Client: An isoleucine sits on a helix of my target, ribosomal RNA small subunit methyltransferase A, with a lysine on either side. My minibinder is modelled against that patch.

Target: MARETQHARSAKNRGKNSGHQHKKQFGQNFLNNNQIIDRIVAAIRPQADDHMIEIGPGEAALTDPVIRIVKHLDIIEIDNDLIPQLKIKFASLPAFHLHHTDALRFDYAELLHTSDEQVRVVGNLPYNISSPLMFHLLKYAANITDMHFMLQKEVVERICAQPGGRQFGRLSVMMQYYCKTENLFDVGPENFTPAPKVDSAIVRLLPFKNKPLIADDEALFERFVRQCFTLKRKTLRNNLKGWLNEEQIEACGISASARSETLAVADFVKLCNYYRQHAPE

Starting binder: GRTQREWEREVRRKLQELFEALQDYLRINANISRRGFNEIEAEFFRSFFRNSAWALREARRDGIDLRPLRRIMREELRESRRYLERMRRRL

In silico complex, binder last:
């Protein structure tokens, strides 16, 4: 009969140096509240027949409950030092599939069993790679049922912001063009040890099966939207110098004196499609 | 379902992968403290026994004779304990 012994946990190799501070030595600086972990898992609603992808498991707080429910969990981790402990925890479980690679460069089509398979994505993402990673994942949107991420609250607010709001910008337009976005709930600093300086939040992204708005050229659309937000606090006329003149903007039914953050996503699509059709070179 | 031979290969392979991960961990963490060593040792055995129990339950559903699987588990456990004793002496 196996007996559970004192937990050996590789919180950080260097945390072993002092030996006297329990929480700091074990590197338990992230989610330390099982009620919050349970709430996140309840929001995700993992199902037994799910094929899930987890990006950046960290200390595996979400990994442990999810992997025991789902049929197949692909885990993407770049940090060489975390690979052995993930294997120690989970390698004997049938759902465990570990990929030691860069999430930003990985070809997620390789994880699909058929060309029309639907997968679900979860992750706790640092904000510095979260935007490029989310855009990379959207290349596979046809195969993604939903995505759930824990991010800095400010990032979630920008993803979910509405036109006219202080936080509406390029990230808002691009994410909402591809997905229904939902800000689910905040996770305050008190749920971490030590407490970080900023709040976190959980976002749900639901890629559209039938996009309500169609940019004629999506690569151009991304560049066009980036241009619209280049000069903060400036009008469309100013941001679009060299792209569309005032008369062309007004021809789309949009005021050239408007600031970009006041426009609906549909307005950006209209302007970009007009540009594509009317720009000679 | 999987056959008896397929189950025996799968159980052995998975437990050996777990043991290799332990070896990799201790190689990467060559300066590990005694406390850190005790922690990874406990995590390893918790994973070993939890995953072994799962495998036995699933093999039973496939109608597999569990005695060879239990023998494989005992062999791998003994190897892991022997290794951990050697590594502990080097702390």
């Amino acid at each position: 009969m196996a007996r559970e012994t004192q937990h050996a946990r590789s919180a950080k190799n260097r945390g072993k140096n002092s030996g006297h501070q329990h929480k700091k030595q074990f590197g338990q600086n992230f989610l330390n509240n099982n009620q919050i972990i349970d709430r996140i898992v309840a929001a995700i609603r993992p199902q037994a027949d799910d094929h899930m992808i987890e990006i950046g498991p960290g200390e595996a707080a979400l990994t442990d409950p999810v992997i025991r429910i789902v049929k197949h969990l692909d885990i993407i981790e770049i940090d060489n030092d975390l690979i052995p402990q993930l294997k120690i925890k989970f390698a004997s479980l049938p759902a465990f599939h570990l990929h030691h690679t860069d999430a930003l460069r990985f070809d997620y089509a390789e994880l699909l069993h058929t060309s029309d398979e639907q997968v679900r994505v979860v992750g706790n993402l640092p904000y510095n790679i979260s935007s490029p990673l989310m855009f990379h994942l959207l290349k596979y949107a046809a195969n993604i049922t939903d995505m759930h991420f824990m991010l800095q609250k400010e990032v979630v607010e920008r993803i979910c912001a509405q036109p006219g709001g202080r936080q509406f910008g390029r990230l808002s337009v691009m994410m909402q063009y591809y997905c229904k976005t939902e800000n689910l709930f905040d996770v305050g600093p008190e749920n971490f040890t030590p407490a970080p300086k900023v709040d976190s939040a959980i976002v749900r992204l639901l890629p559209f099966k039938n996009k309500p708005l169609i940019a004629d050229d999506e690569a151009l659309f991304e560049r066009f939207v980036r241009q619209c937000f280049t000069l903060k606090r400036k009008t469309l006329r100013n941001n679009l110098k060299g792209w569309l003149n005032e008369e062309q903007i007004e021809a789309c039914g949009i005021s050239a004196s408007a600031r970009s953050e006041t426009l609906a996503v549909a307005d950006f699509v209209k302007l970009c499609n007009y540009y594509r059709q009317h720009a000679p070179e | 379902g999987r056959t008896q031979r397929e189950w025996e290969r799968e159980v052995r392979r998975k437990l050996q992968e777990l043991f290799e991960a332990l070896q990799d961990y201790l190689r990467i963490n060559a300066n590990i403290s005694r406390r850190g060593f005790n922690e990874i040792e406990a995590e390893f055995f918790r994973s070993f026994f939890r995953n072994s129990a799962w495998a036995l339950r699933e093999a039973r559903r496939d109608g597999i004779d569990l005695r060879p699987l239990r023998r494989i588990m005992r062999e791998e456990l003994r190897e892991s304990r022997r290794y951990l004793e050697r590594m502990r002496r080097r702390l």

Consultant: That is target Ile88, near Pro84 and a loop running from Ala91 to Pro94. The binder's first two helices face it. Every structure and outcome here is computed rather than measured.

Client: Does Ile40Glu in the binder improve binding, or is it a liability?

Consultant: It's a predicted liability. Ile40, on helix 2, rests against target Ile88, whereas the glutamate design cannot be placed reliably. A charge probably suits that hydrophobic contact poorly.

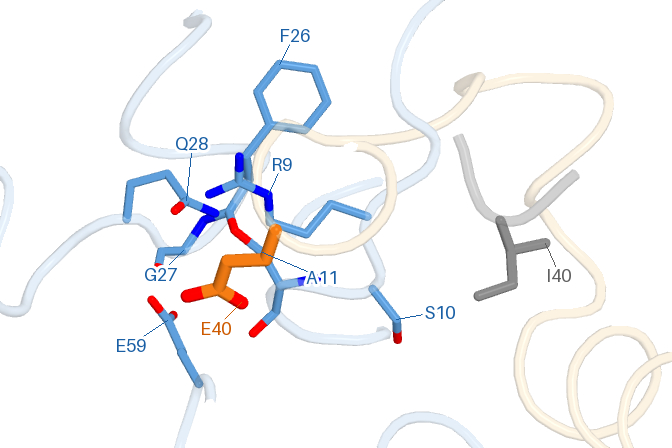
Ile40Glu laid onto the earlier pose, with the old side chain gray, the new one orange and target residues, including Arg9, Phe26 and Glu59, blue. Each close-up shows one of several predicted models, with close polar atoms joined by dashes; the text follows the consensus of the predictions, so the two can differ.

Client: How does Ala30Pro compare with the running best?

Consultant: It probably outperforms it, and is carried forward. Neither residue at this loop position holds a target contact, but the binder shifts and its Ile28 gains target Asp81. Proline may help by stiffening the loop.

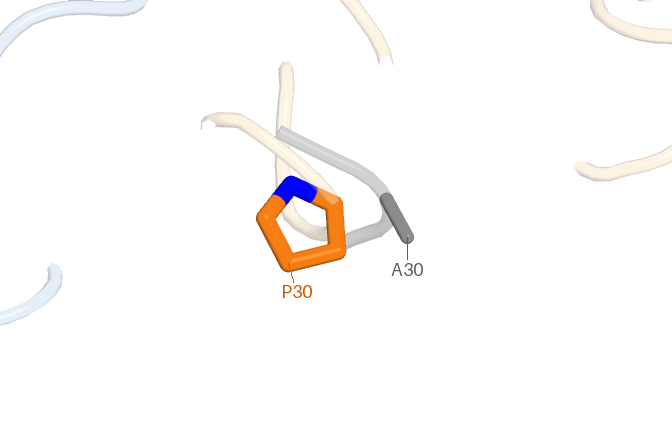
Ala30Pro, with no target residue close enough to draw.

Client: Does Lys14Met leave binding intact?

Consultant: No, it impairs predicted binding. In the running best, Lys14 on helix 1 hydrogen-bonds to the backbone of target Ala91. Methionine's side chain cannot donate that bond and finds no lasting contact in the shifted pose, which may explain the loss.

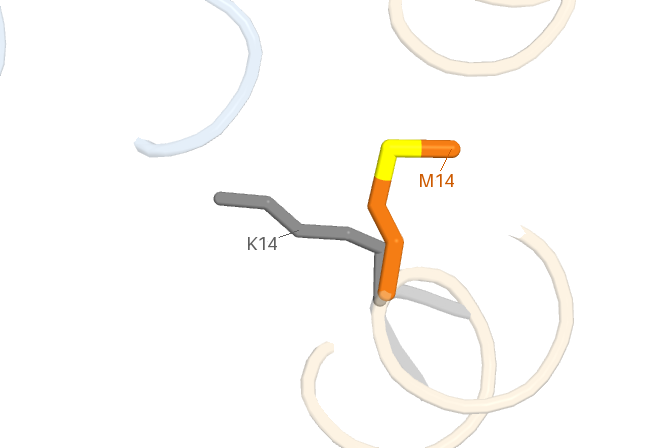
Lys14Met, with the old binder laid onto the new pose and no target residue near enough to draw.

Client: Is Arg35Glu an improvement?

Consultant: No, modelled binding is neither better nor worse. The pose moves, but neither charge at this helix 2 position steadily engages the target. Arg35 stays.

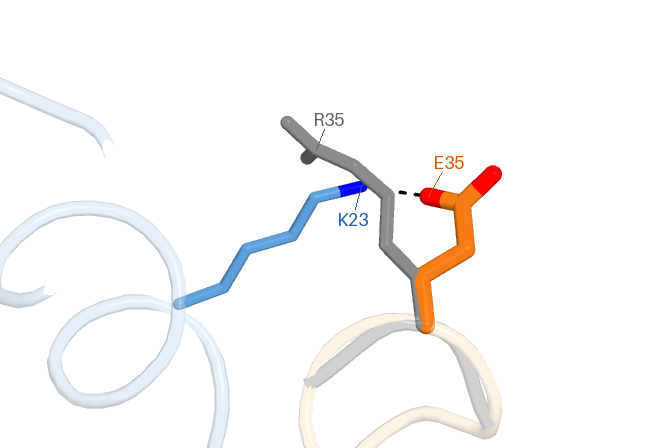
Arg35Glu with target Lys23, the old binder laid onto the new pose.

Client: Does Leu22Trp help or hurt?

Consultant: It is predicted to hurt. Leucine and tryptophan both only graze target Ile88 from helix 1, so the contacts don't explain it. The larger ring may force the accompanying shift in pose.

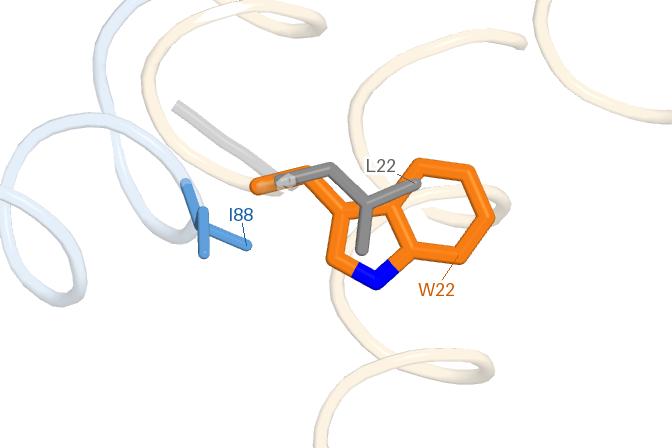
Leu22Trp beside target Ile88.

Client: How does Asp24Glu fare against the running best?

Consultant: It probably does better, and joins Ala30Pro in the running best. Both acids lie against target Pro84 from helix 1, while binder Leu22 now settles onto target Ile88. The extra methylene may let the helix sit more comfortably.

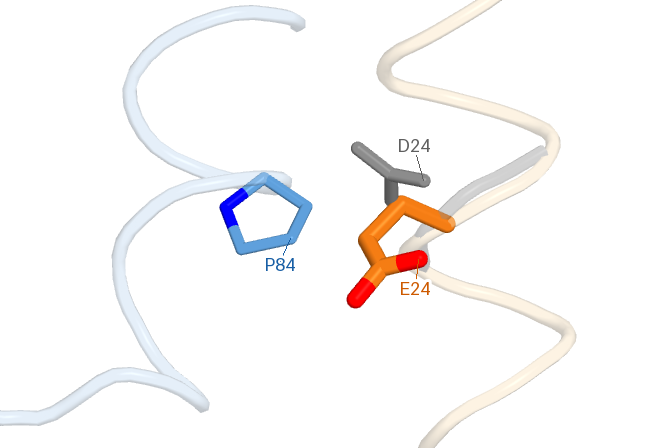
Asp24Glu beside target Pro84.

Client: Does binding survive Phe19Leu?

Consultant: Yes, it is computed to be essentially untouched. The binder shifts, but this helix 1 position has no regular target partner with either side chain. Phe19 stays.

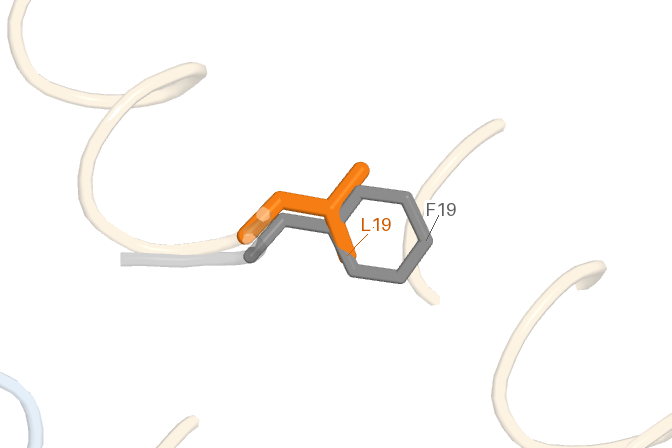
Phe19Leu, with no target residue within drawing range.

Client: Does Asn51Tyr represent an improvement?

Consultant: Yes, a predicted improvement, and it is kept. Like asparagine, tyrosine meets target Ser92 from helix 2, but the pose adjusts and binder Glu43 gains target Ile88. The ring plausibly offers the target loop a broader surface.

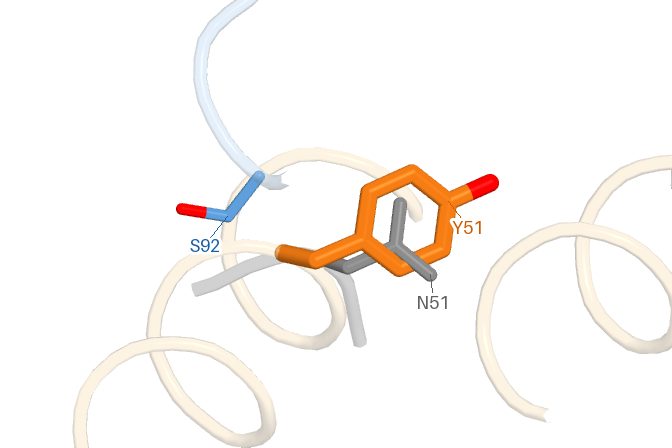
Asn51Tyr beside target Ser92.

Client: On this running best, is Lys14Met a gain or a liability?

Consultant: Neither; it's predicted to be neutral, so Lys14 stays. The hydrogen bond to target Ala91 goes, but methionine now lies against Ala91 and Ser92. As the pose shifts, binder Arg50 gains target Leu93 and a hydrogen bond to the backbone of target Lys89, while binder Trp54 leaves target Pro94. These trades may cancel, which would explain why the same replacement costs more in the earlier design.

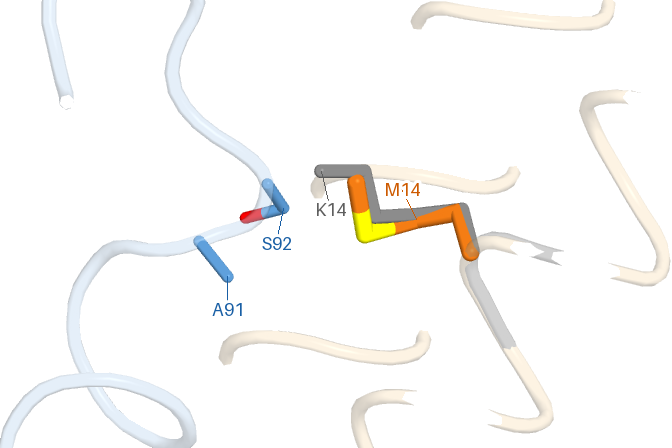
Lys14Met with target Ala91 and Ser92, the old binder laid onto the new pose.

Client: How would you rate Asp62Glu against the running best?

Consultant: It probably matches it, and isn't kept. Lengthening this helix 2 acid moves the pose, but neither version maintains contact with the target.

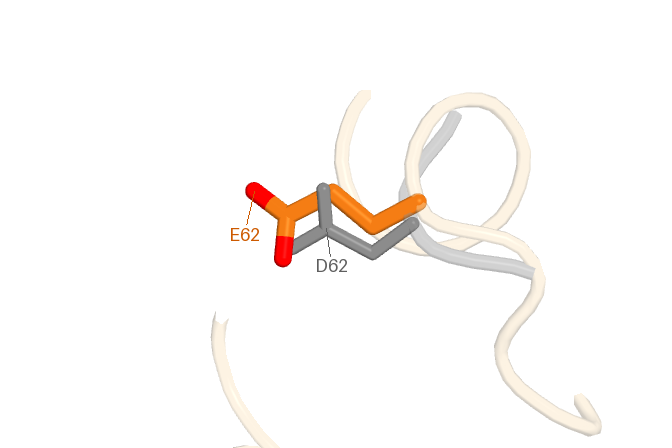
Asp62Glu, with the old binder laid onto the new pose and no target residue close enough to show.

Client: Does Ala21Ile leave binding intact?

Consultant: No, it severely impairs predicted binding. Ala21, on helix 1, nestles among target Pro84, Lys87 and Ile88, and isoleucine keeps only the latter two. Binder Leu22, Glu24 and Ile28 also lose target Ile88, Pro84 and Asp81, respectively. The branched side chain seems to wedge the helices apart.

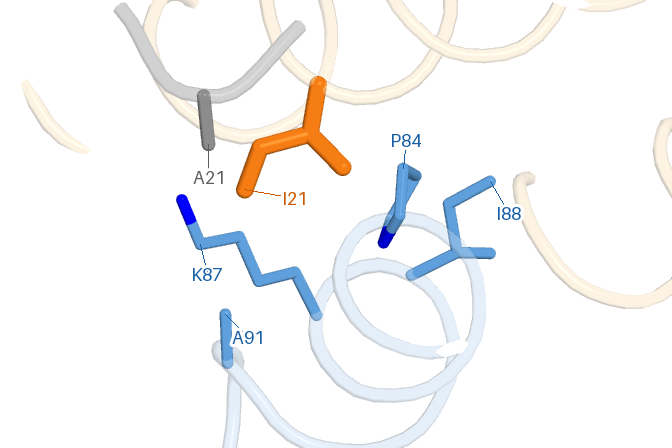
Ala21Ile among target Pro84, Lys87, Ile88 and Ala91.

Client: Is the Ala55Ser design any better?

Consultant: No, expected binding is about the same. Despite a shift in pose, neither alanine nor the more polar serine holds onto the target from this helix 2 position. Ala55 stays.

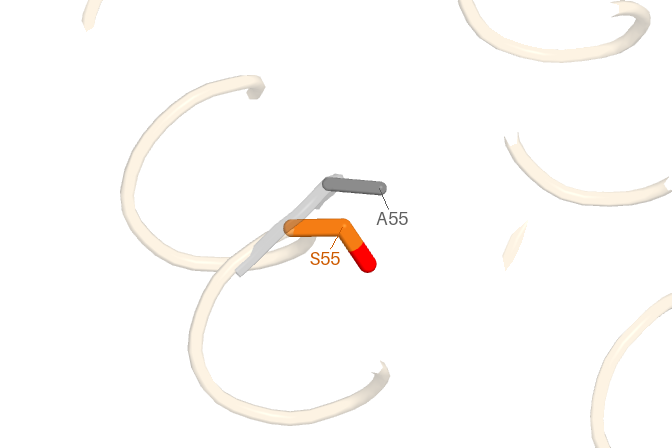
Ala55Ser, with no target residue near enough to show.

Client: Does Tyr25Asn improve binding or weaken it?

Consultant: It is predicted to weaken it greatly. Tyr25, on helix 1, spans target Pro84, Gln85 and Ile88. Asparagine loses Gln85, and as the binder moves, its Leu22 and Ile40 both come off target Ile88. A small amide apparently cannot support that hydrophobic cluster as the ring does.

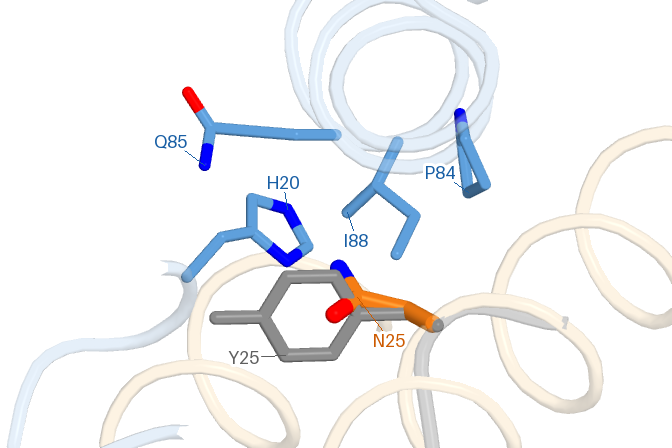
Tyr25Asn with target His20, Pro84, Gln85 and Ile88.

Client: Where does Phe45Leu stand against the running best?

Consultant: Probably level with it, so Phe45 stays. Neither side chain on helix 2 has a stable target contact. Binder Arg50 picks up target Leu93 in the altered pose, without evident benefit.

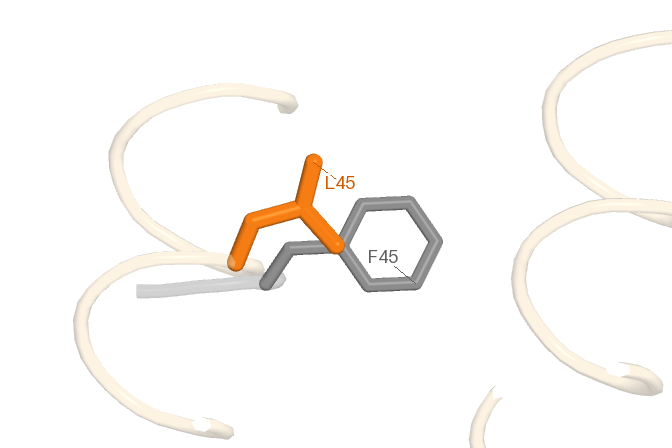
Phe45Leu, with no target residue within drawing range.

Client: Is binding preserved with Met87Trp?

Consultant: Yes, the prediction is essentially unchanged. This binder position is on helix 3, where neither methionine nor the bulkier ring steadily reaches the target. The replacement isn't kept.

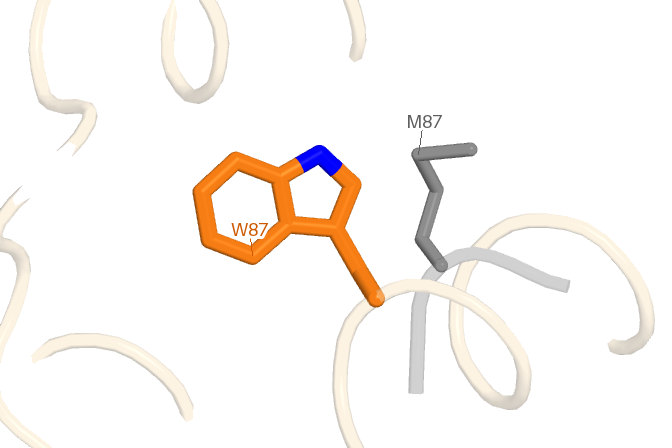
Met87Trp, with no target residue close enough to draw.

Client: Does Gln16Arg bring an improvement?

Consultant: No, computed binding is no better and no worse. The pose changes, but arginine, like glutamine, finds no consistent target partner from this spot on helix 1. Gln16 stays.

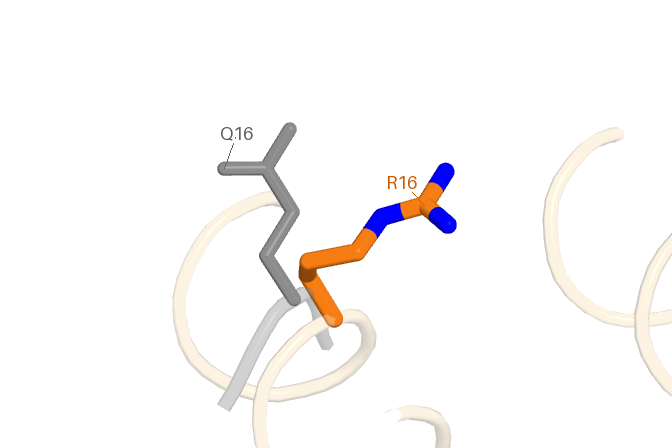
Gln16Arg, with no target residue near enough to show.

Client: Is Arg50Met a benefit or a liability?

Consultant: Neither; it's modelled as neutral. Arg50, on helix 2, hydrogen-bonds to target Ser92 but sits near the like charge of target Arg68. Methionine only brushes target Arg68 and Leu93, and in the shifted pose binder Glu43 forms a salt bridge with target Lys89. Better electrostatics may offset the lost hydrogen bond. Arg50 stays.

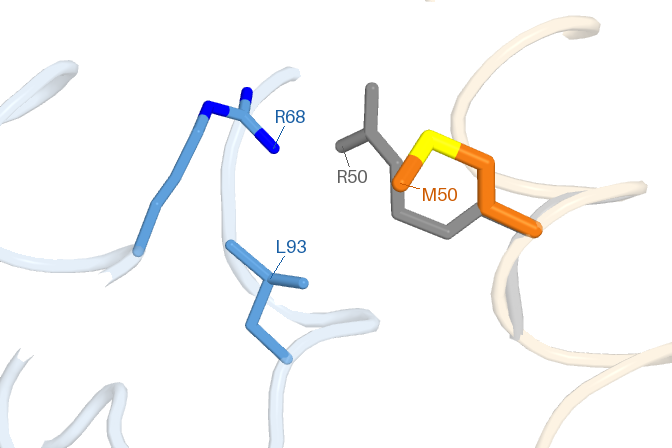
Arg50Met with target Arg68 and Leu93, the old binder laid onto the new pose.

Client: Which design is best overall?

Consultant: Ala30Pro+Asp24Glu+Asn51Tyr, which is predicted to bind far better than the start and has a confidently modelled interface.

Its sequence: GRTQREWEREVRRKLQELFEALQEYLRINPNISRRGFNEIEAEFFRSFFRYSAWALREARRDGIDLRPLRRIMREELRESRRYLERMRRRL

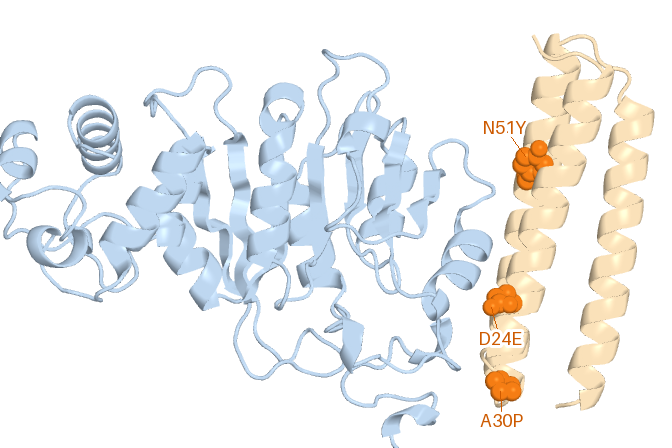
The final complex, with the target pale blue, the binder pale orange and the Ala30Pro+Asp24Glu+Asn51Tyr side chains as orange spheres.

Client: So what does this target want from a binder?

Consultant: The predictions favor a close, largely hydrophobic fit around target Pro84 and Ile88. On the binder, that means a small alanine at 21, an aromatic ring at 25, and aliphatic side chains at 22 and 40. At the edge, glutamate beats aspartate at 24. Proline at 30 seems to help indirectly, next to where binder Ile28 meets target Asp81 and binder Asn29 meets target Gly19 and His20.

Along the target's Ala91 to Pro94 loop, they favor tyrosine over asparagine at binder position 51, and lysine at 14 as a hydrogen-bond donor, though its advantage depends on the surrounding design. Binder Glu43, Ser47 and Trp54 also contribute contacts, but their alternatives are untested.

Apart from the proline, replacements without a steady target contact change little. The ones to avoid, by these predictions, are added bulk at 21 or 22, a small amide at 25 and a negative charge at 40.